# Nanobody mutations at an acidic site on a glyoxalase-like protein

A surface that mixes carboxylates with exposed hydrophobic groups poses a chemical problem: a binder must cover the greasy parts without leaving buried charges unpaired. This site, on a glyoxalase-like domain-containing protein from Streptomycetaceae, included a helix bearing E47, D48, A50 and V54, and a strand-and-loop segment bearing V60, E63, E65 and L68. All structures and binding effects described here came from computation, and none was measured.

Target sequence: MLRIEAVDPSRISRFWTLLHVDTPMQVSLAKVPAMWIVVQPLIRSVEDEASFLVTQGAEVVGEFEHGLLMRDPEGNPFYLEPNPDLHLLDDGPADLEP

Starting nanobody (VHH): QVQLVESGGGLVQAGDSLRLSCAASGLTSSIANMGWFRQAPGREREFVASILVKVNAGYGTDSVKGRFAISRDNAKNTMYLQMNSLKPEDTAVYYCAAKGPGRSFRDYDYWGQGTQVTVSS

Structure prediction before any mutation:
């Protein structure tokens, strides 16, 4: 998924619509233009996926409200965010005790 | 059931260093992530730094980047926050937090009582 931060979201949304591509895009208002790759884990939580990716040469750059900012082994940035369709345990560590 | 106990807070001068500790006890094998938060009077609690427990990989917010370092001793279940070049703006109650598996991002389950850090000019 592409996240596009735009000074004029309506104008940028219309521009990208001209490409007729199947790439999912989110356009949001921001003070500074940017474009990000957003990855949502298919089978793990954000923290578990980030931990695995670090073993594979990724770096965690920062924690944000929606997830983690990561770099791949060559330093290319991407967001790692929760998958809204992934059902994880909701009953926290306190419910893990017998 | 995880208990978190902070220590190492105090009154210091601007430019000084402090090291905070957070000792975890109880069902500590259930901890997926740990972090430090802070709250100044009249302000909302804000994120400072966090660590991925399984790979001991730490990161922090931009305002403390380069001045604070987070680390964890997995054998002792203790997390540390090394705070260098302290500024009056760093004055706050500092909280240790932890979250278990299966929790949403930034959904912390366990909190310490807090430790006061006061930085005078």
């Amino acid at each position: 998924m592409l996240r596009i931060e735009a000074v004029d979201p309506s104008r940028i949304s219309r521009f990208w619509t001209l490409l007729h591509v199947d790439t999912p895009m989110q356009v949001s208002l921001a003070k500074v233009p940017a474009m990000w790759i957003v990855v949502q884990p298919l089978i793990r939580s954000v923290e578990d996926e980030a931990s695995f990716l670090v073993t594979q040469g990724a770096e965690v750059v920062g924690e944000f409200e929606h997830g983690l900012l990561m770099r791949d082994p060559e330093g290319n940035p991407f967001y790692l965010e929760p998958n809204p369709d992934l059902h994880l345990l909701d009953d926290g560590p306190a419910d893990l005790e017998p | 059931q995880v208990q978190l106990v902070e220590s190492g807070g105090g009154l210091v001068q601007a430019g000084d260093s402090l090291r905070l500790s957070c000792a975890a006890s109880g069902l500590t094998s259930s901890i997926a992530n740990m972090g430090w938060f802070r709250q100044a009077p009249g302000r909302e609690r804000e994120f400072v730094a966090s660590i991925l427990v399984k790979v001991n990989a730490g990161y922090g917010t931009d305002s403390v980047k380069g001045r604070f370092a987070i680390s964890r001793d997995n054998a002792k279940n203790t997390m540390y926050l090394q705070m260098n070049s302290l500024k009056p703006e760093d004055t706050a109650v500092y909280y240790c937090a932890a979250k278990g598996p299966g929790r949403s991002f930034r959904d912390y389950d366990y909190w310490g009582q807090g430790t006061q850090v006061t930085v005078s000019s």

Residues were numbered sequentially along each chain, without an antibody numbering scheme. In the starting model, the nanobody's K54 and K99 formed salt bridges with target D48 and E47, respectively. Its L52 and V55 lay against the helix, Y59 and framework F47 met the strand, and F105 reached both regions. Every mutation was made in the nanobody, and each mutant was compared with the current lead, initially this starting design.

## S30V+F105L

The S30V+F105L mutant was a poorer predicted binder. S30, in CDR1, had made no persistent contact, whereas F105, in CDR3, had packed against target V46, E47, E63, the E65–L68 stretch and P82. The mutant could not be placed confidently on the target. Leucine may have been too small to replace the ring, although a contribution from V30 could not be excluded.

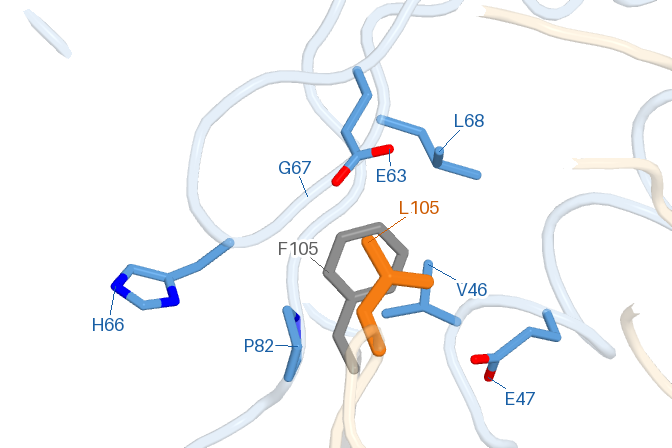
F105L near target V46, E47, E63 and L68, with the old side chain in gray, the new one in orange and target residues in blue. Here and below, any dashes link polar atoms that lie close in one sampled model; a bond that most other predictions lack is treated as absent in the text.

## G102R

G102R left predicted affinity essentially unchanged, and the lead was retained. This CDR3 glycine had only grazed target L88 and L89, and arginine likewise only grazed L88 and D90. The added positive charge found no steady partner, despite the nearby aspartate.

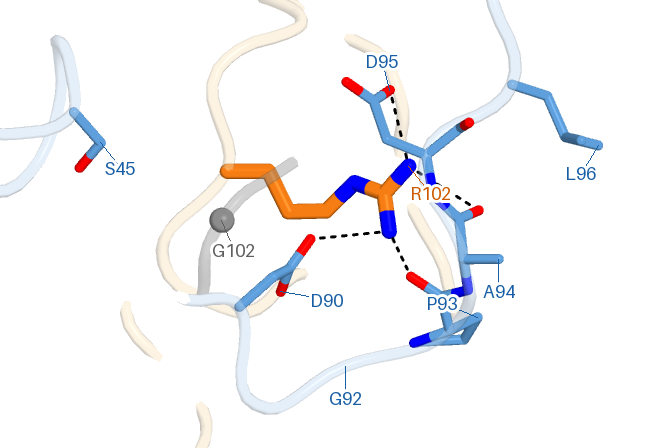
G102R near target S45, D90, P93 and D95.

## F105K

F105K was expected to reduce affinity, and no reliable binding pose emerged. Lysine might seem suited to a position flanked by target E47, E63 and E65, but phenylalanine had also covered V46 and L68. This single mutation suggested that a broad nonpolar face mattered more here than a complementary charge.

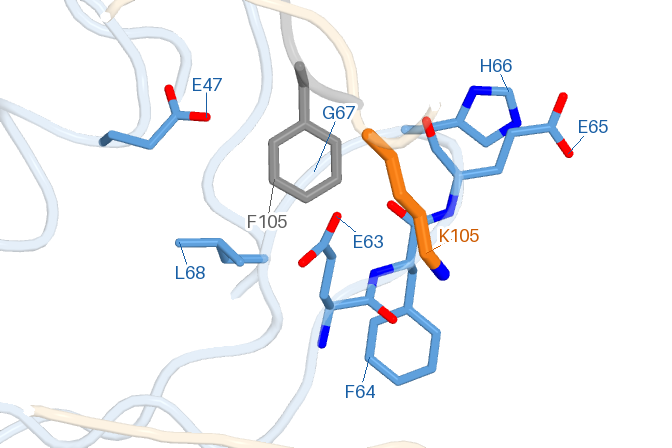
F105K, superimposed on the lead's pose, near target E47, E63, E65 and L68.

## S30Y+Y59F

The S30Y+Y59F mutant ranked lower than the current lead, and its placement was uncertain. Y59, in CDR2, had rested on target V60, G62, E63 and L68 while hydrogen-bonding to E63. Phenylalanine kept the ring but lacked the hydroxyl, a plausible cost that could not be separated from the effect of enlarging S30.

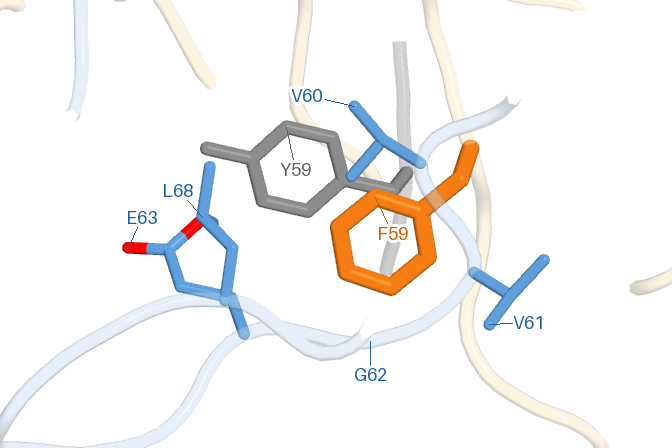
Y59F beside target V60, G62, E63 and L68.

## K54N+Y59D

Predicted affinity was lower for K54N+Y59D, which yielded no dependable model of the complex. Asparagine could not reproduce the salt bridge from CDR2 K54 to target D48, and aspartate replaced the Y59 ring with a negative charge where it had met target E63. Either mutation could have been responsible.

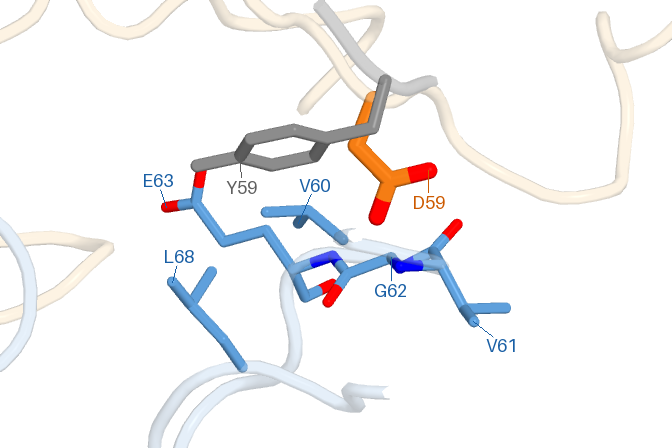
Y59D, superimposed on the lead's pose, beside target V60, E63 and L68.

## S30W+Y110W

S30W+Y110W ranked about level with the current lead and was not adopted. Neither position 30 in CDR1 nor position 110 in CDR3 touched the target consistently, before or after mutation, so the larger rings added no interface. The salt bridge from K54 to target D48 disappeared without an evident penalty, suggesting that it was not essential.

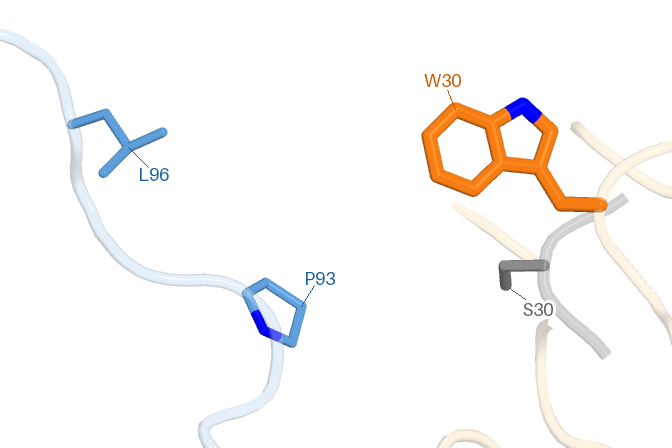
S30W with target P93 and L96.

## R106F

The R106F mutant was expected to be a weaker binder. R106, in CDR3, had packed against target E65 without forming a salt bridge, and with phenylalanine the binding pose became unreliable. A rigid ring may have fitted poorly beside this target loop, but the contacts did not establish a cause.

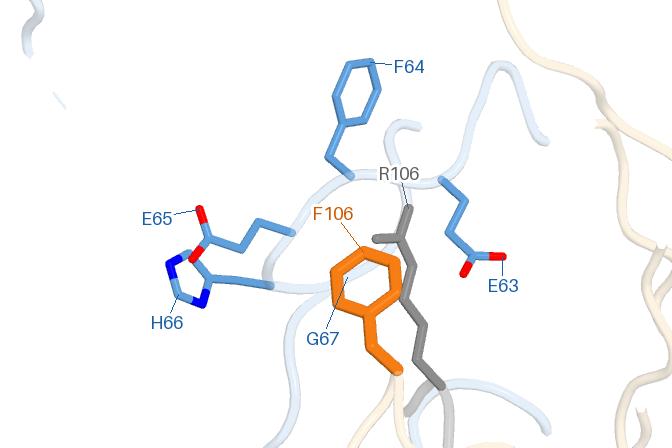
R106F near target E63, F64, E65 and H66.

## Y59I+F105S

Y59I+F105S ranked lower and gave no convincing pose. Both nanobody rings that had contacted target E63 and L68 were removed. Isoleucine offered no side-chain hydrogen bond, and serine offered little packing surface. The losses probably compounded, although their shares were unresolved.

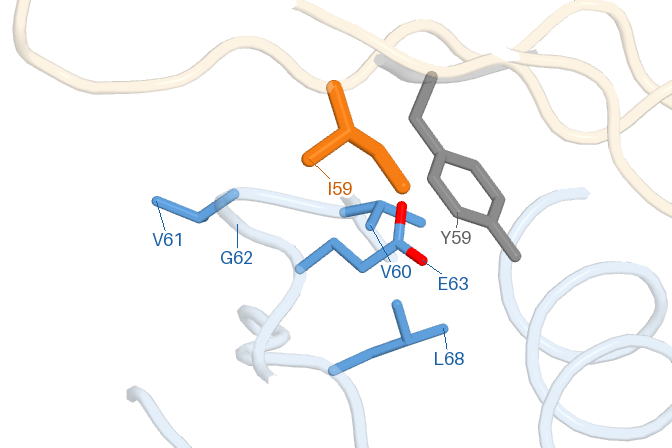
Y59I beside target V60, G62, E63 and L68.

## F105K+Y110W

Combining F105K with Y110W was expected to reduce affinity, again without a well-defined complex. F105K alone had behaved similarly, so loss of its packing on target V46, L68 and their neighbours was a sufficient explanation. Tryptophan at position 110, which had made no stable contact in the lead, provided no apparent rescue.

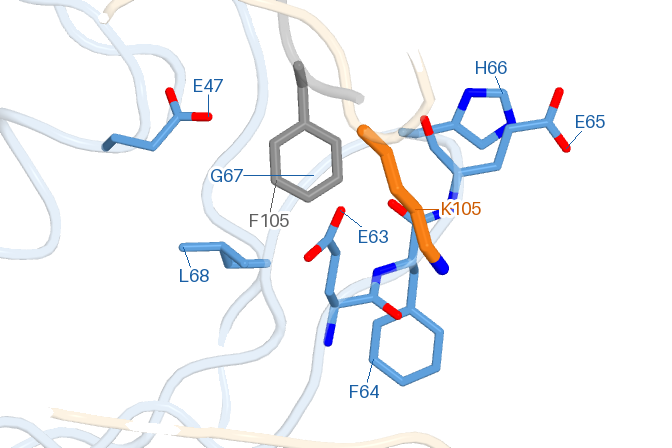
F105K, superimposed on the lead's pose, near target E63, H66, G67 and L68.

## L52I+Y59S

The L52I+Y59S mutant was a poorer predicted binder and could not be positioned with confidence. L52, in CDR2, had packed on target E47 and A50, and isoleucine moved its branch point closer to the backbone. Serine retained a hydroxyl at position 59 but was probably too short to replace tyrosine's contacts with the strand. Neither effect was isolated.

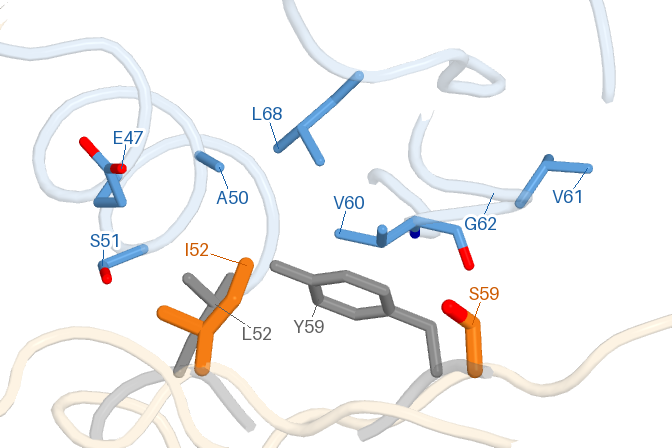
L52I and Y59S near target E47, A50, V60 and L68.

## R103G+R106S

R103G+R106S was expected to enhance affinity and became the current lead. In CDR3, R103 had only brushed target E47 and L89–G92, and glycine made no lasting contact there. S106 preserved the packing on target E65.

The pose shifted. Nanobody A32, A57 and Y59 gained packing on target E47, V54 and V61, respectively, while N33 and K99 lost packing on target E47, and F105 on target H66. Removing two long side chains that formed no salt bridges may have let the nanobody settle differently, but neither mutation could be credited alone.

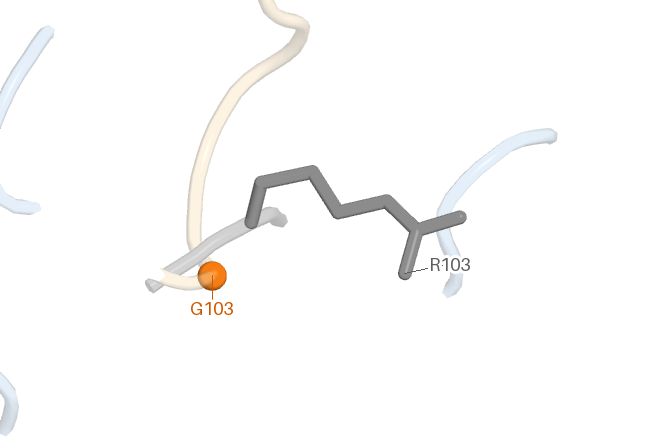
R103G, with the earlier binder laid onto the new pose and no target residue close enough to be drawn.

## G102Q

G102Q ranked lower than the new lead. The G102 backbone now hydrogen-bonded to target E47, whereas glutamine lost that bond and made only glancing contact with target D90 and D91. Nanobody K99 gained a salt bridge to target E63 and F105 gained packing on P82, but Y59 lost target V61 and S106 lost E65. Since arginine had been tolerated here earlier, glycine may have become important only in the shifted pose.

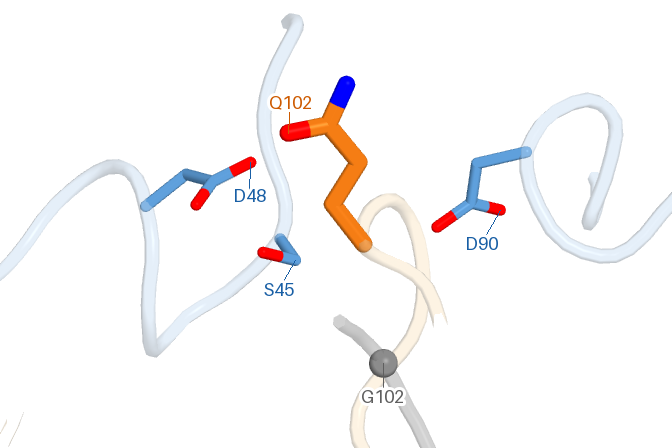
G102Q, with the earlier binder laid onto the new pose, near target S45, D48 and D90.

## P101N

Predicted affinity was higher with P101N, which was carried forward. This CDR3 proline had lain in marginal contact with target S45 and E47. Asparagine formed hydrogen bonds to target S45 and D48, and nanobody K54 gained packing on target S51. A small amide able to donate and accept hydrogen bonds apparently suited the polar start of the helix better than proline did.

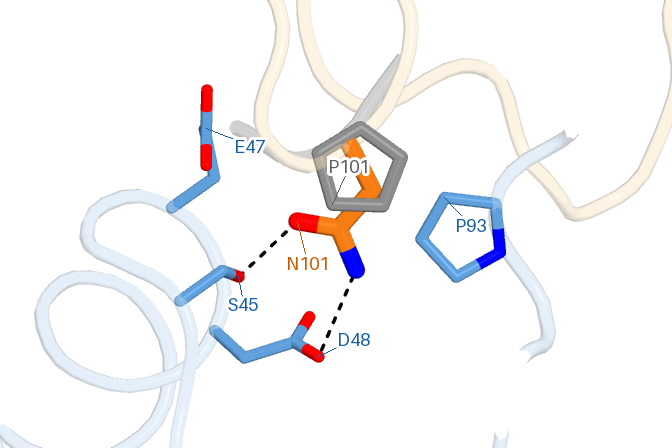
P101N near target S45, E47, D48 and P93.

## S50Y

The S50Y mutant was expected to be a much weaker binder, and no credible pose was obtained. S50, in CDR2, had made only slight contact with target E63, a residue already contacted by nanobody Y59 and F105. A further large ring probably overcrowded this part of the interface.

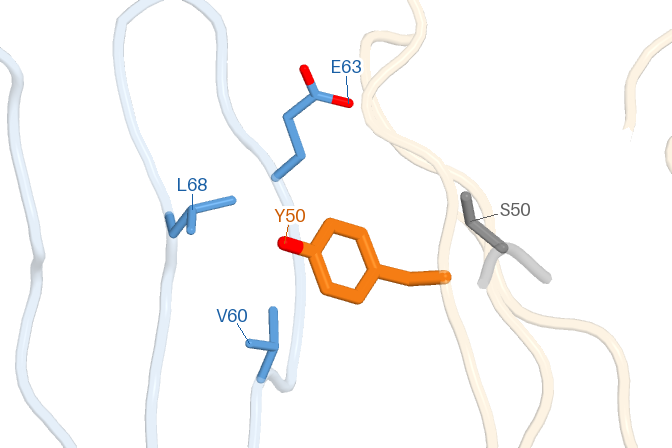
S50Y near target V60, E63 and L68.

## N33I+S106L

N33I+S106L was a better predicted binder and took over as the current lead. In CDR1, N33 had only skimmed target E47 and E63, whereas I33 packed against E47. L106 extended serine's contact with target E65 to E63 and F64, and its backbone hydrogen-bonded to E63. Elsewhere, L52 exchanged target E47 for V60, F105 regained target H66, and N101 added packing on target S45 but lost its bond to D48.

Both new side chains may have benefited from the nonpolar stems of the target glutamates, though their contributions were not separated. Taken with R106F, the result suggested that position 106 accommodated an aliphatic chain more readily than a ring, with the caveat that the parent designs differed.

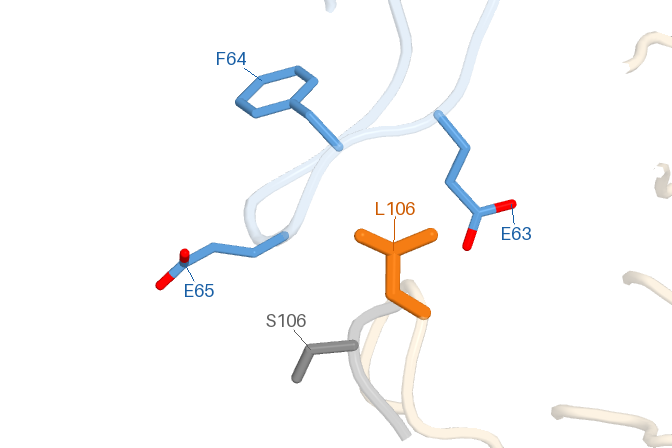
S106L beside target E63, F64 and E65.

## S29V+Y59L

S29V+Y59L ranked far lower, with no trustworthy binding pose. S29, in CDR1, had been only in fleeting contact with target P93. Leucine at position 59 stayed hydrophobic but gave up both the flat ring and the hydrogen bond to target E63. That was the likelier cause, although V29 was not tested alone.

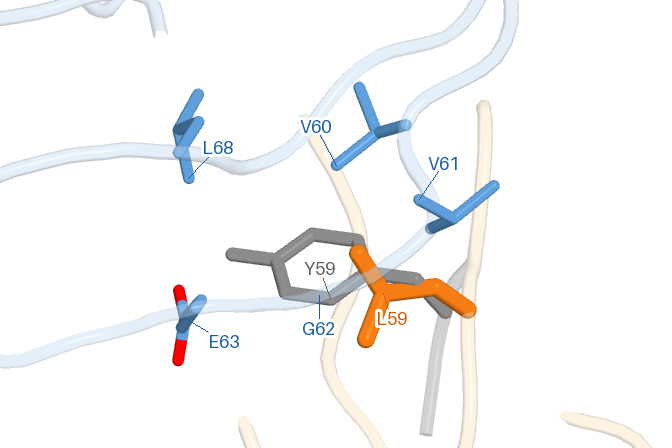
Y59L beside target V60, G62, E63 and L68.

## Y59W

Y59W was expected to reduce affinity. Tryptophan still hydrogen-bonded to target E63 and packed along V60–E63, now including V61, but no longer contacted L68. The backbone bond from nanobody L106 to target E63 was also lost, while F105 gained a backbone bond to target E65 and N101 packed on target E47. An aromatic hydrogen-bond donor was therefore insufficient, which suggested that tyrosine's particular shape mattered.

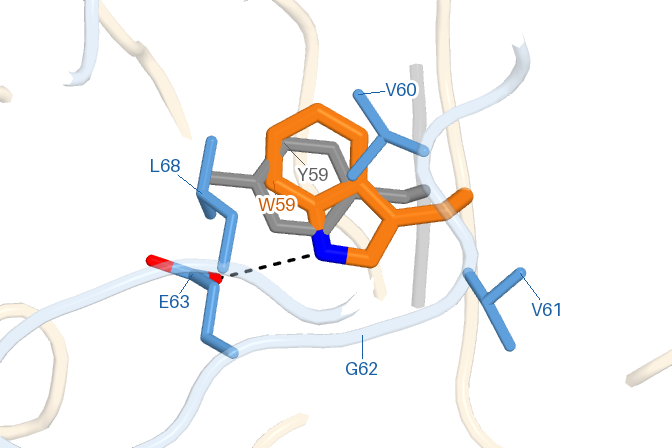
Y59W beside target V60, V61, E63 and L68.

## A32T

The A32T mutant was a poorer predicted binder. Alanine and threonine at this CDR1 position both packed on target E47, so the visible differences lay elsewhere. Y59 lost target L68, and L106 lost its packing and backbone bond with target E63. New hydrogen bonds from N101 to target D48 and from the F105 backbone to target E65 evidently did not compensate. The branched side chain may have nudged the nanobody out of its best fit.

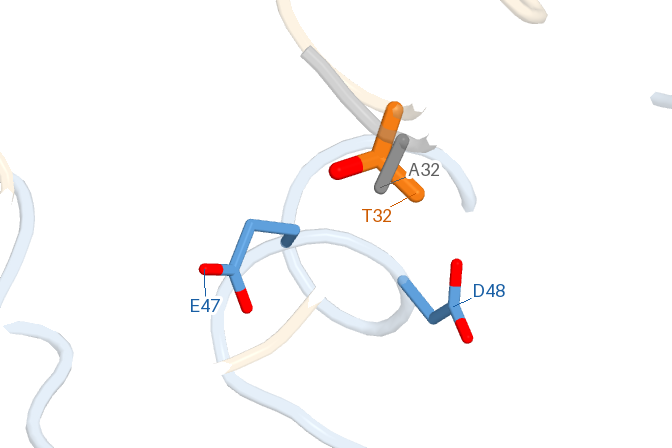
A32T near target E47 and D48.

## Y59Q+N101R

Predicted affinity was lower for Y59Q+N101R. Glutamine kept the hydrogen bond to target E63, but of tyrosine's packing only the V60 contact remained. R101 gave up the hydrogen bond to target S45, formed a salt bridge with D48 and packed on S45, E47 and D48. Nanobody S50 and the F105 backbone gained hydrogen bonds to target E63 and E65, respectively, while L106 lost its bond to E63, and both L106 and Y108 lost packing there. The added polar contacts apparently did not offset these losses, though neither mutation was isolated.

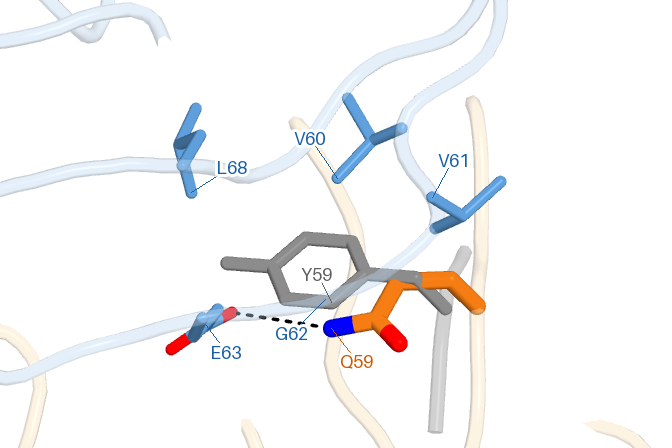
Y59Q beside target V60, G62, E63 and L68.

## Final design and site preferences

The best design carried N33I+P101N+R103G+R106L, with position 106 having passed through serine. It ranked far higher than the starting nanobody, and its interface was predicted with moderate confidence.

Final sequence: QVQLVESGGGLVQAGDSLRLSCAASGLTSSIAIMGWFRQAPGREREFVASILVKVNAGYGTDSVKGRFAISRDNAKNTMYLQMNSLKPEDTAVYYCAAKGNGGSFLDYDYWGQGTQVTVSS

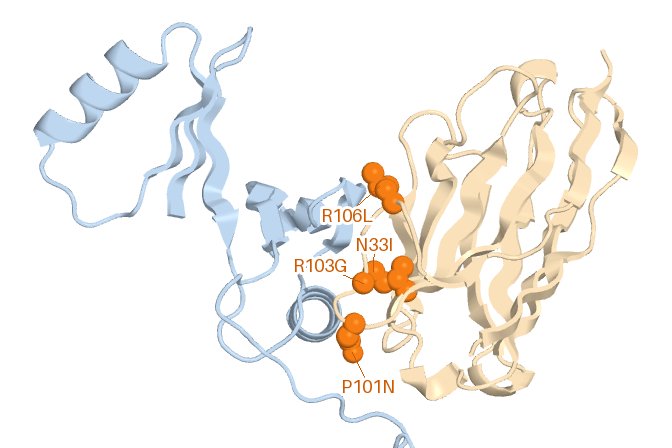
The final complex, with the target in pale blue, the nanobody in pale orange and side chains that differ from the start as orange spheres.

The predictions favored two aromatic anchors on the nanobody: F105 over target V46, H66, G67 and L68, and Y59 along the strand, reaching target L68 while hydrogen-bonding to E63. Every mutant that altered either ranked lower, although only F105K and Y59W were single mutations. Around these anchors, the preferred design placed aliphatic I33 on target E47 and L106 on target E63–E65. The L106 backbone bond to E63 was absent from all three later mutants that retained a clear pose, each of which ranked lower.

At the helix, the predictions favored a small amide at nanobody position 101, bonded to target S45, and glycine at 102, bonded through its backbone to target E47. Nanobody L52, V55 and A57 supplied hydrophobic cover, and K54 and K99 kept their salt bridges to target D48 and E47. The models argued against enlarging nanobody A32 or S50 and against phenylalanine at 106, while extra bulk at 30 and 110 brought no gain. Despite the site's acidity, no mutant with an added positive charge ranked higher. The predictions instead favored close packing supported by well-placed hydrogen bonds.